# Reshaping a nanobody against a Pyrobaculum SCP2 domain

Our target is an SCP2 domain-containing protein from Pyrobaculum.

Target sequence: MFKPTQGWASGLCKNLQYEGAEGVFVIRAVNAPLEISKTGVLTLLLEFVGGKCSRALLAEGDQNGDYIIEGNYDVFMKIFEGSLPAFAAFALGKIRLVKGSLSRLADYMPLALAIVEEARRVAGYK

Starting nanobody, numbered sequentially along the chain: EVQLVESGGGLVQAGGSLRLSCVASGIDISSHNLAWYRQPPGNERDWVATIYPSSTMYADSVKGRFTVSRDNAKNTLYLQMNSLEPEDTATYYCWDEKLMIWGQGTLVTVSS

In silico complex, binder last:
């Protein structure tokens, strides 16, 4: 029953830090249900400055960034609910990097796991 | 060349056991995160289990029945499958997370 909100996005940003993290990371969920997104596209944007999350935005439609990870809304919901690990979603091609460097994204895998863990914690999952 | 090769699949009766092996060649996998995935006939490939240097994770559908392990001296990943059910019928694939490569797969068929 997880439903993303701006409050959730702001909350997960408060405690996110990762040494060396810099730039704008975008999670783009496509094929979202109408009750979630009128455009069918819901985007989470996280900006990191000096290793800390400085800004979070949950928005309708596309948002630009330095790294854009895209997948179906239901896949991201499974990841945040804990039924599908993020690393498995990548391995299975259910989410993919559509902008940015794959080698640089690999360096950020621990950050990706931290984002998922913090997102789940703020949503009230264990 | 770097390769992952699975073996140990076959036909087994429900309730039975099998052990799958994934042997790596061309690279030392002792520090890698390794995983097993499976693809049931006519269905998408699904995650089964992952082994980290000091921990393991399992899909809910296999917890308590499957055990992932590694033998670094043999450069080999294992999957011990117990209490097999017909729903476990699939081609099983080894995955190396660091290299982002798949093995060729080994077929497990569980008959009722």
């Amino acid at each position: 029953m997880f439903k993303p909100t701006q409050g959730w996005a702001s909350g997960l940003c408060k405690n996110l830090q990762y040494e060396g993290a810099e730039g704008v990371f975008v999670i783009r969920a496509v094929n979202a249900p109408l009750e979630i997104s009128k455009t069918g596209v819901l985007t989470l944007l996280l900006e990191f400055v000096g290793g800390k999350c400085s800004r979070a935005l949950l928005a309708e439609g596309d948002q630009n960034g330095d790294y854009i990870i895209e997948g179906n809304y239901d896949v991201f919901m499974k990841i945040f609910e804990g039924s599908l690990p993020a690393f498995a979603a990548f391995a299975l091609g259910k989410i993919r990097l559509v902008k940015g460097s794959l080698s640089r994204l690999a360096d950020y895998m621990p950050l990706a796991l931290a984002i998922v863990e913090e997102a789940r914690r703020v949503a009230g999952y264990k | 060349e770097v390769q992952l090769v699975e073996s140990g699949g076959g036909l087994v009766q429900a309730g039975g056991s099998l052990r799958l092996s994934c042997v790596a060649s061309g690279i030392d996998i002792s520090s890698h995160n390794l995983a097993w995935y499976r693809q049931p006939p006519g269905n998408e490939r699904d995650w089964v289990a992952t082994i980290y240097p000091s921990s393991t994770m399992y899909a809910d559908s296999v917890k308590g029945r499957f055990t992932v392990s590694r033998d670094n001296a043999k450069n080999t990943l294992y999957l011990q499958m117990n209490s097999l059910e017909p729903e476990d019928t699939a081609t099983y694939y080894c995955w190396d997370e660091k290299l982002m490569i798949w093995g060729q797969g080994t077929l497990v068929t569980v008959s009722s």

Every structure here is computed, and every verdict on binding comes from a predicted interface, not a measurement.

## CDR2 and its neighbouring loops

We begin with p.Tyr52Ile in the binder's CDR2, and predicted affinity is higher. The tyrosine only grazes target Phe87, whereas isoleucine rests against target Met109. The binder's Asn33 also reaches that methionine, and its Met57 reaches target Leu113. A compact, oily side chain seems to let the loops settle onto this hydrophobic patch. This becomes our working design.

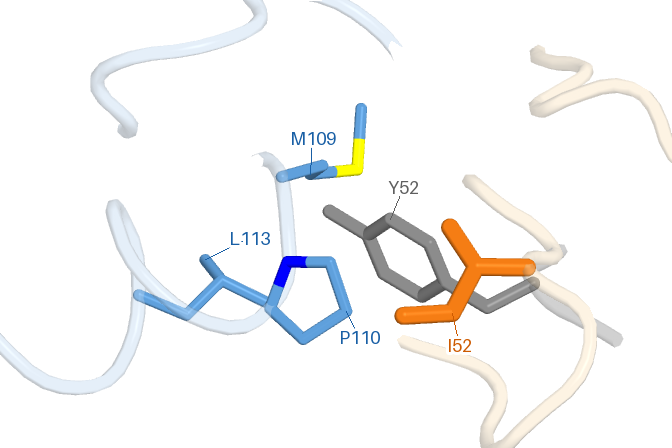
Here is p.Tyr52Ile by target Met109, Pro110 and Leu113, with the old side chain gray, the new orange, target residues blue and the old binder overlaid on the new pose. Each close-up shows one of several predicted models, with close polar atoms joined by dashes; some don't hold up in repeat predictions, and the text doesn't count them.

Next comes p.Asn33Tyr/p.Trp95Val/p.Met100Phe, a poorer predicted binder. In CDR1, Tyr33 gains target Leu113 but gives up the asparagine's hydrogen bond to the backbone of target Ala106. In CDR3, Phe100 adds target Phe90, while little Val95 loses target Ala91. The binder's Arg45, Trp47 and Met57 shed contacts too, so perhaps the losses outweigh the gains. We keep the working design.

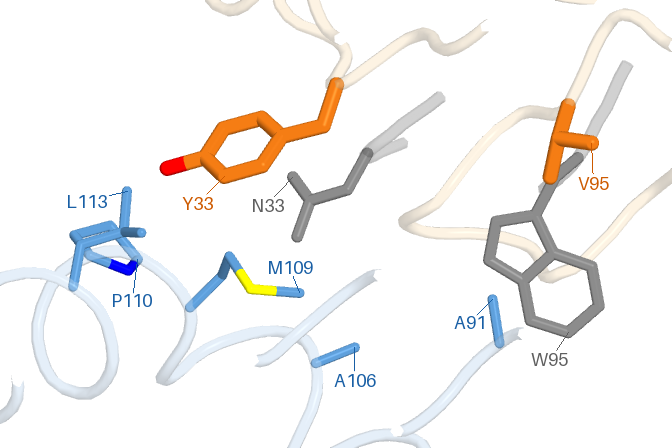
We see p.Asn33Tyr/p.Trp95Val with target Ala91, Ala106, Met109 and Leu113.

Now take p.Asn33His/p.Ser54Ala/p.Trp95Leu. It is predicted to weaken binding greatly, and we discard it. No reliable complex emerges, so we have only the old contacts to go on. Binder Ser54 has no steady partner, which puts suspicion on losing Asn33's hydrogen bond or Trp95's broad ring.

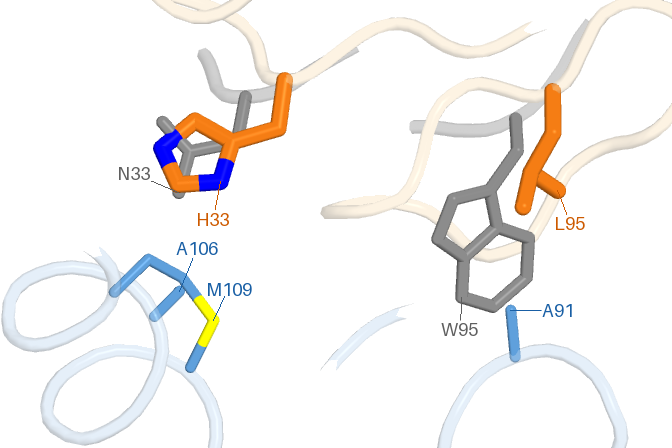
This view shows p.Asn33His/p.Trp95Leu near target Ala91, Ala106 and Met109.

## The surface around target Phe87

With p.Met57Phe/p.Glu97Ile, predicted affinity is far lower, and the working design stands. Flexible Met57 spans target Phe87 and Leu113, while Glu97 in CDR3 just brushes target Phe87, Ala106 and Met109. Stiffer replacements may fit badly, but the new binding position is too uncertain to tell.

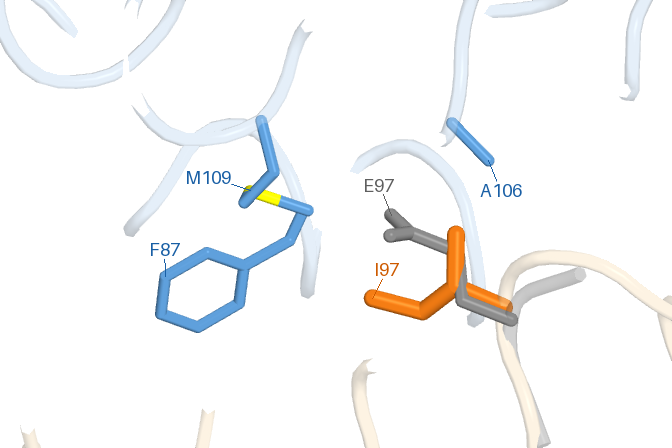
Target Phe87, Ala106 and Met109 accompany p.Glu97Ile.

The candidate p.Thr50Ala/p.Ile52Tyr/p.Glu97Ile is a much poorer predicted binder, and is dropped. It trims the threonine touching target Phe87 and removes the isoleucine touching target Met109. Either could cost hydrophobic contact, though no dependable arrangement is found.

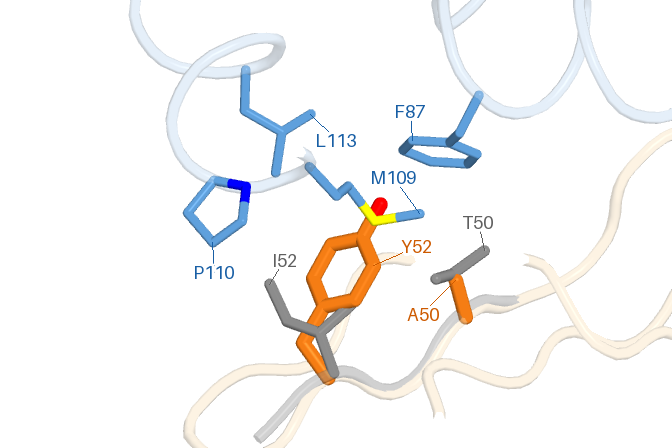
Overlaid on the earlier pose, p.Thr50Ala/p.Ile52Tyr appears with target Phe87, Met109, Pro110 and Leu113.

What about p.Ile52Leu/p.Glu97Phe? Predicted affinity falls sharply, so we set it aside. Both new side chains look chemically suited to the oily surface around target Phe87 and Met109, yet the binder cannot be placed with confidence. The old contacts do not explain why.

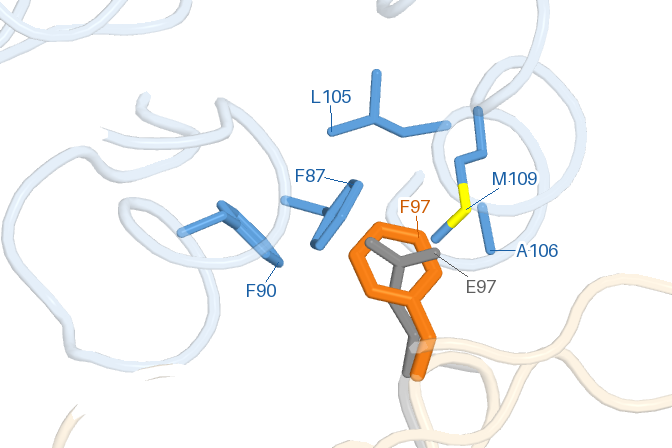
Here p.Glu97Phe appears with target Phe87, Phe90, Ala106 and Met109.

Then we have p.Thr50Trp/p.Ser54Val/p.Lys98Ile, predicted to weaken binding severely and not kept. Again there is no trustworthy complex. Binder Ser54 and Lys98 make little contact, but Thr50 already touches target Phe87, so crowding by tryptophan is a reasonable guess.

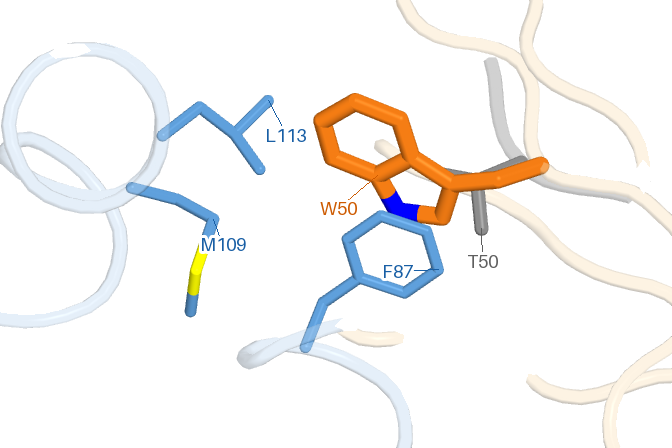
The change p.Thr50Trp is drawn with target Phe87, Met109 and Leu113.

## The polar edge and the hydrophobic patch

Consider p.Leu34Asn/p.Lys98Arg, a better predicted binder. Binder position 34, in CDR1, has no steady target contact either way. In CDR3, lysine only skims target Ala106, whereas arginine forms a salt bridge with target Asp107. That charge pairing may help, though the two changes are not separated. Both enter the working design.

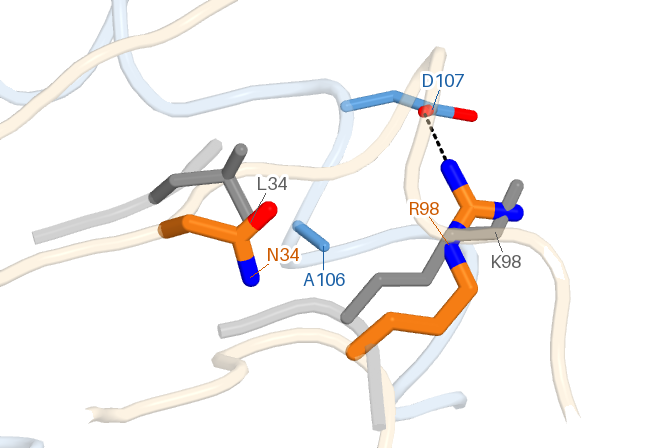
We see p.Leu34Asn/p.Lys98Arg with target Ala106 and Asp107.

Now for p.Ile52Tyr alone: predicted affinity is far lower. The binder shifts, and position 52 trades target Met109 for Phe87. Binder Asn33 loses Met109 as well, and framework Tyr37 loses target Ala91. This isolates the preference for isoleucine over tyrosine, whose ring apparently disturbs the whole fit. Ile52 stays.

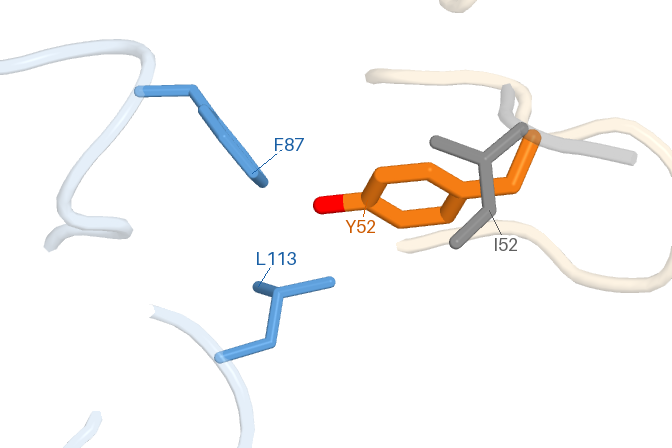
With the old binder overlaid on the new pose, p.Ile52Tyr appears beside target Phe87 and Leu113.

Our next candidate, p.Thr50Ile/p.Ile52Trp/p.Trp95Tyr, is a far poorer predicted binder. The binder shifts, and all the new side chains meet target Phe87. Meanwhile binder Trp47 and Met57 lose that ring, and Asn33 and position 52 leave target Met109. Clustering around Phe87 seems a poor exchange for a broad grip, and we leave these changes behind.

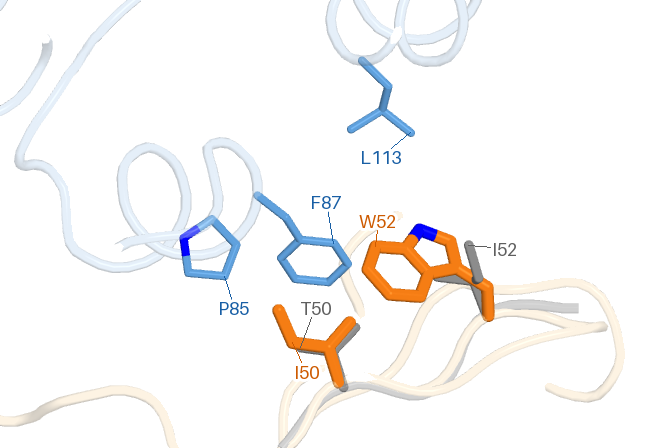
Target Pro85, Phe87 and Leu113 accompany p.Thr50Ile/p.Ile52Trp, with the old binder overlaid on the new pose.

## CDR3 and the target helices

We turn to p.Ser55Leu/p.Glu97Tyr/p.Met100Ile, which is predicted to strengthen binding. Where glutamate made only glancing contact, Tyr97 nestles against target Phe87, Phe90, Ala91 and Met109, and hydrogen-bonds to the Phe87 backbone. A ring with a polar tip plausibly suits this oily site better than a charge does.

Binder Ile100 keeps target Phe90 and Leu102, and Leu55 in CDR2 finds no steady partner. Binder Arg98 gains a hydrogen bond to the backbone of target Ser103, although Ile52 slips off target Met109. We carry all three changes forward.

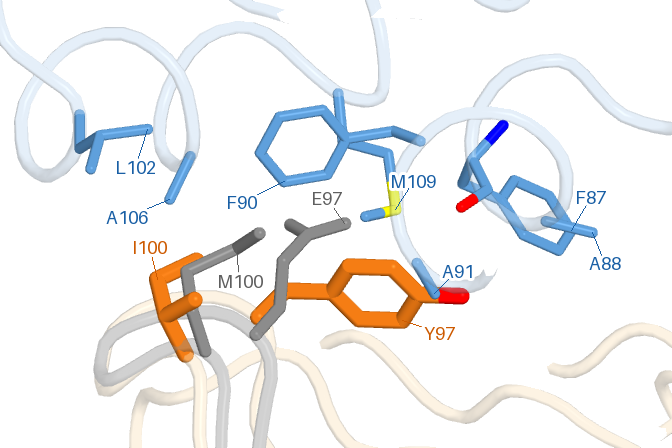
Here is p.Glu97Tyr/p.Met100Ile among target Phe87, Phe90, Ala91, Leu102 and Met109.

With p.Leu55Met/p.Met57Gln/p.Ile100Met, predicted affinity drops steeply. Gln57 still touches target Phe87 but loses Leu113, which binder Met55 picks up. Binder Met100 keeps the same partners as isoleucine, and Ile52 regains target Met109. A polar amide on a hydrophobic patch is the likeliest problem, though it is not tested alone. The working design stands.

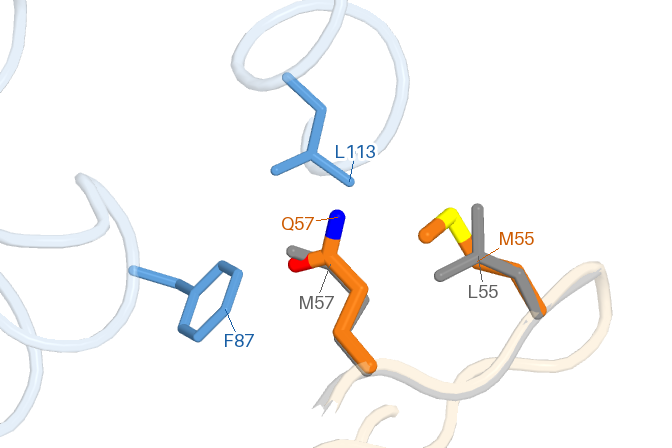
This view shows p.Leu55Met/p.Met57Gln with target Phe87 and Leu113.

Take p.Tyr97Glu/p.Arg98Lys/p.Ile100Met, a poorer predicted binder. Glu97 gives up the tyrosine's close fit and hydrogen bond. Lys98 loses the bond to target Ser103 but keeps the salt bridge to Asp107, and Met100's partners are unchanged. That points toward the missing ring, and we retain the working design.

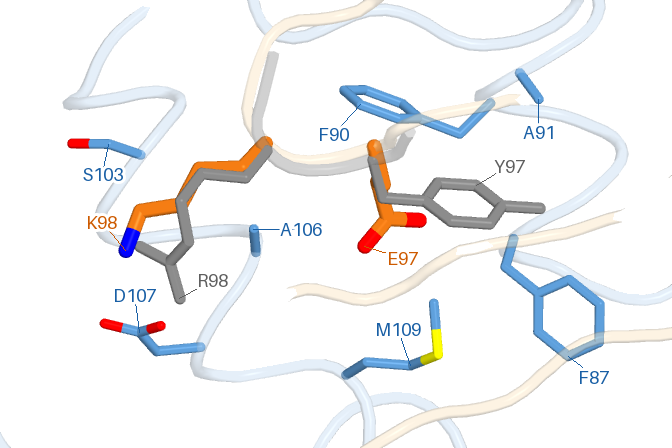
We see p.Tyr97Glu/p.Arg98Lys with target Phe87, Phe90, Ala91, Ser103, Asp107 and Met109.

For p.Asp28Thr/p.Asn34Leu/p.Arg98Lys, predicted affinity is essentially unchanged. Neither CDR1 position holds the target steadily, before or after. Lys98 lacks both the salt bridge to target Asp107 and the bond to Ser103, and binder Tyr97 loses its hydrogen bond too. These polar links therefore look dispensable here, which tempers our earlier reading of arginine. The working design stays.

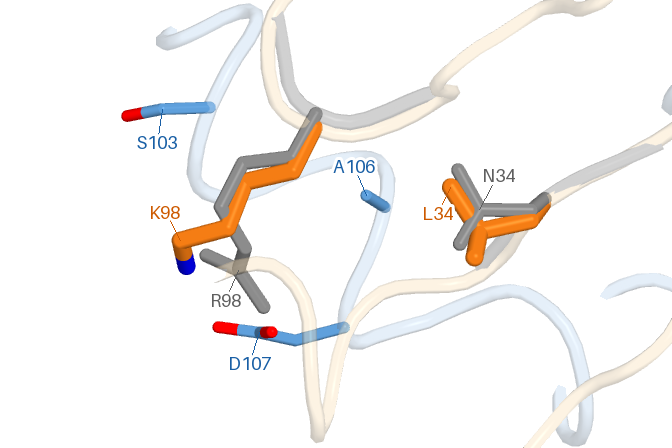
Target Ser103, Ala106 and Asp107 are drawn with p.Asn34Leu/p.Arg98Lys.

## Where CDR2 and CDR3 meet target Met109

Next is p.Ile52Leu/p.Met57Leu/p.Arg98Asn, and predicted affinity is higher. Position 52 moves from target Pro110 back onto Met109, while Leu57 preserves the contacts with target Phe87 and Leu113. Asn98 abandons arginine's polar links and lies against target Ala106. Better hydrophobic fit may be responsible, and Leu52, part of an earlier setback, is tolerated in this setting. This becomes the working design.

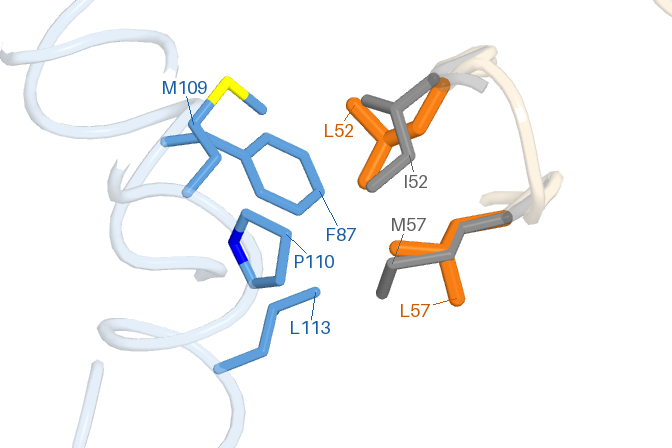
Here p.Ile52Leu/p.Met57Leu appears with target Phe87, Met109, Pro110 and Leu113.

Now p.Thr50Gly/p.Tyr97Trp: it is predicted to weaken binding greatly, and we pass over it. Glycine removes a side chain touching target Phe87, while tryptophan is bulkier than tyrosine and lacks its hydroxyl. Either could spoil the fit, but no credible complex shows us which.

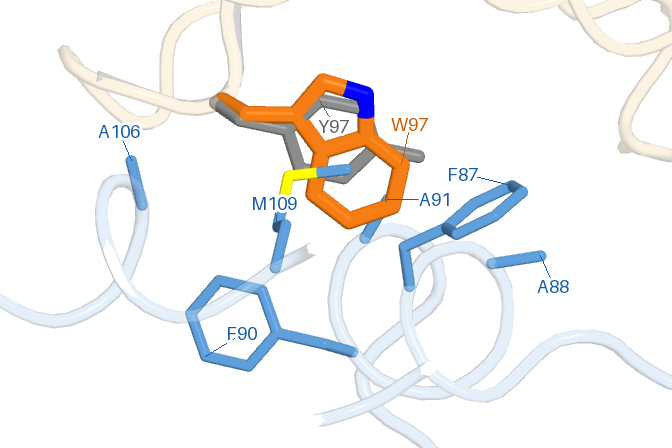
Overlaid on the earlier pose, p.Tyr97Trp appears with target Phe87, Phe90, Ala91 and Met109.

Then comes p.Leu52Gln/p.Leu57Met/p.Asn98Tyr, a much poorer predicted binder that we also drop. Its placement is uncertain. Methionine has served at binder position 57 before, so suspicion falls on polar Gln52 facing target Met109, or bulky Tyr98 by target Ala106.

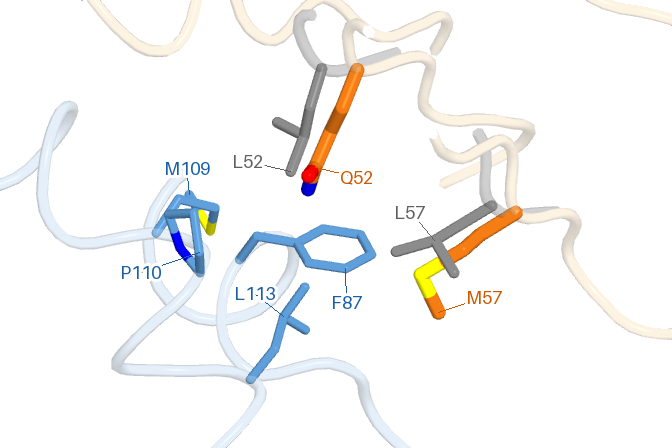
This view shows p.Leu52Gln/p.Leu57Met with target Phe87, Met109, Pro110 and Leu113.

## What this target wants

The best design overall carries p.Leu34Asn/p.Tyr52Leu/p.Ser55Leu/p.Met57Leu/p.Glu97Tyr/p.Lys98Asn/p.Met100Ile. It is a far better predicted binder than the start, with a confidently modelled interface.

Final sequence: EVQLVESGGGLVQAGGSLRLSCVASGIDISSHNNAWYRQPPGNERDWVATILPSLTLYADSVKGRFTVSRDNAKNTLYLQMNSLEPEDTATYYCWDYNLIIWGQGTLVTVSS

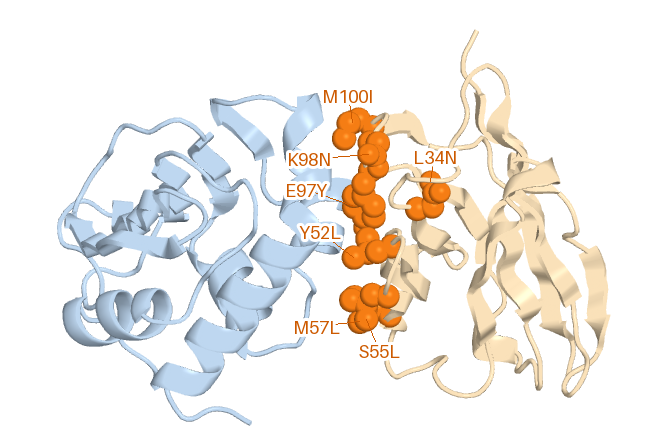
The whole final complex has the target in pale blue, the binder in pale orange and the side chains that differ from the start as orange spheres.

The predictions favor broad hydrophobic coverage of the target's helices. In CDR2, that means modest Thr50 against target Phe87, an aliphatic residue at 52 toward Met109, and leucine or methionine at 57 spanning Phe87 and Leu113. In CDR3, they favor Trp95 on target Ala91, Tyr97 among Phe87, Ala91 and Met109, and a hydrophobic residue such as Ile100 on Phe90. Binder position 98 needs no charge.

They also favor keeping binder Asn33, with its hydrogen bond to the target's Ala106 backbone. The framework's Tyr37, Arg45, Trp47 and Trp102 cover target Pro85, Phe87, Ala88, Ala91 and Leu92, though they are never varied.

The clearest thing to avoid is tyrosine at binder position 52. More tentatively, since these changes come in groups, the predictions disfavor tryptophan at 52, glutamine at 52 or 57, and replacing Asn33, Thr50 or Trp95. Nor is every oily residue welcome at 97: candidates with isoleucine, phenylalanine or tryptophan there all have much lower predicted affinity.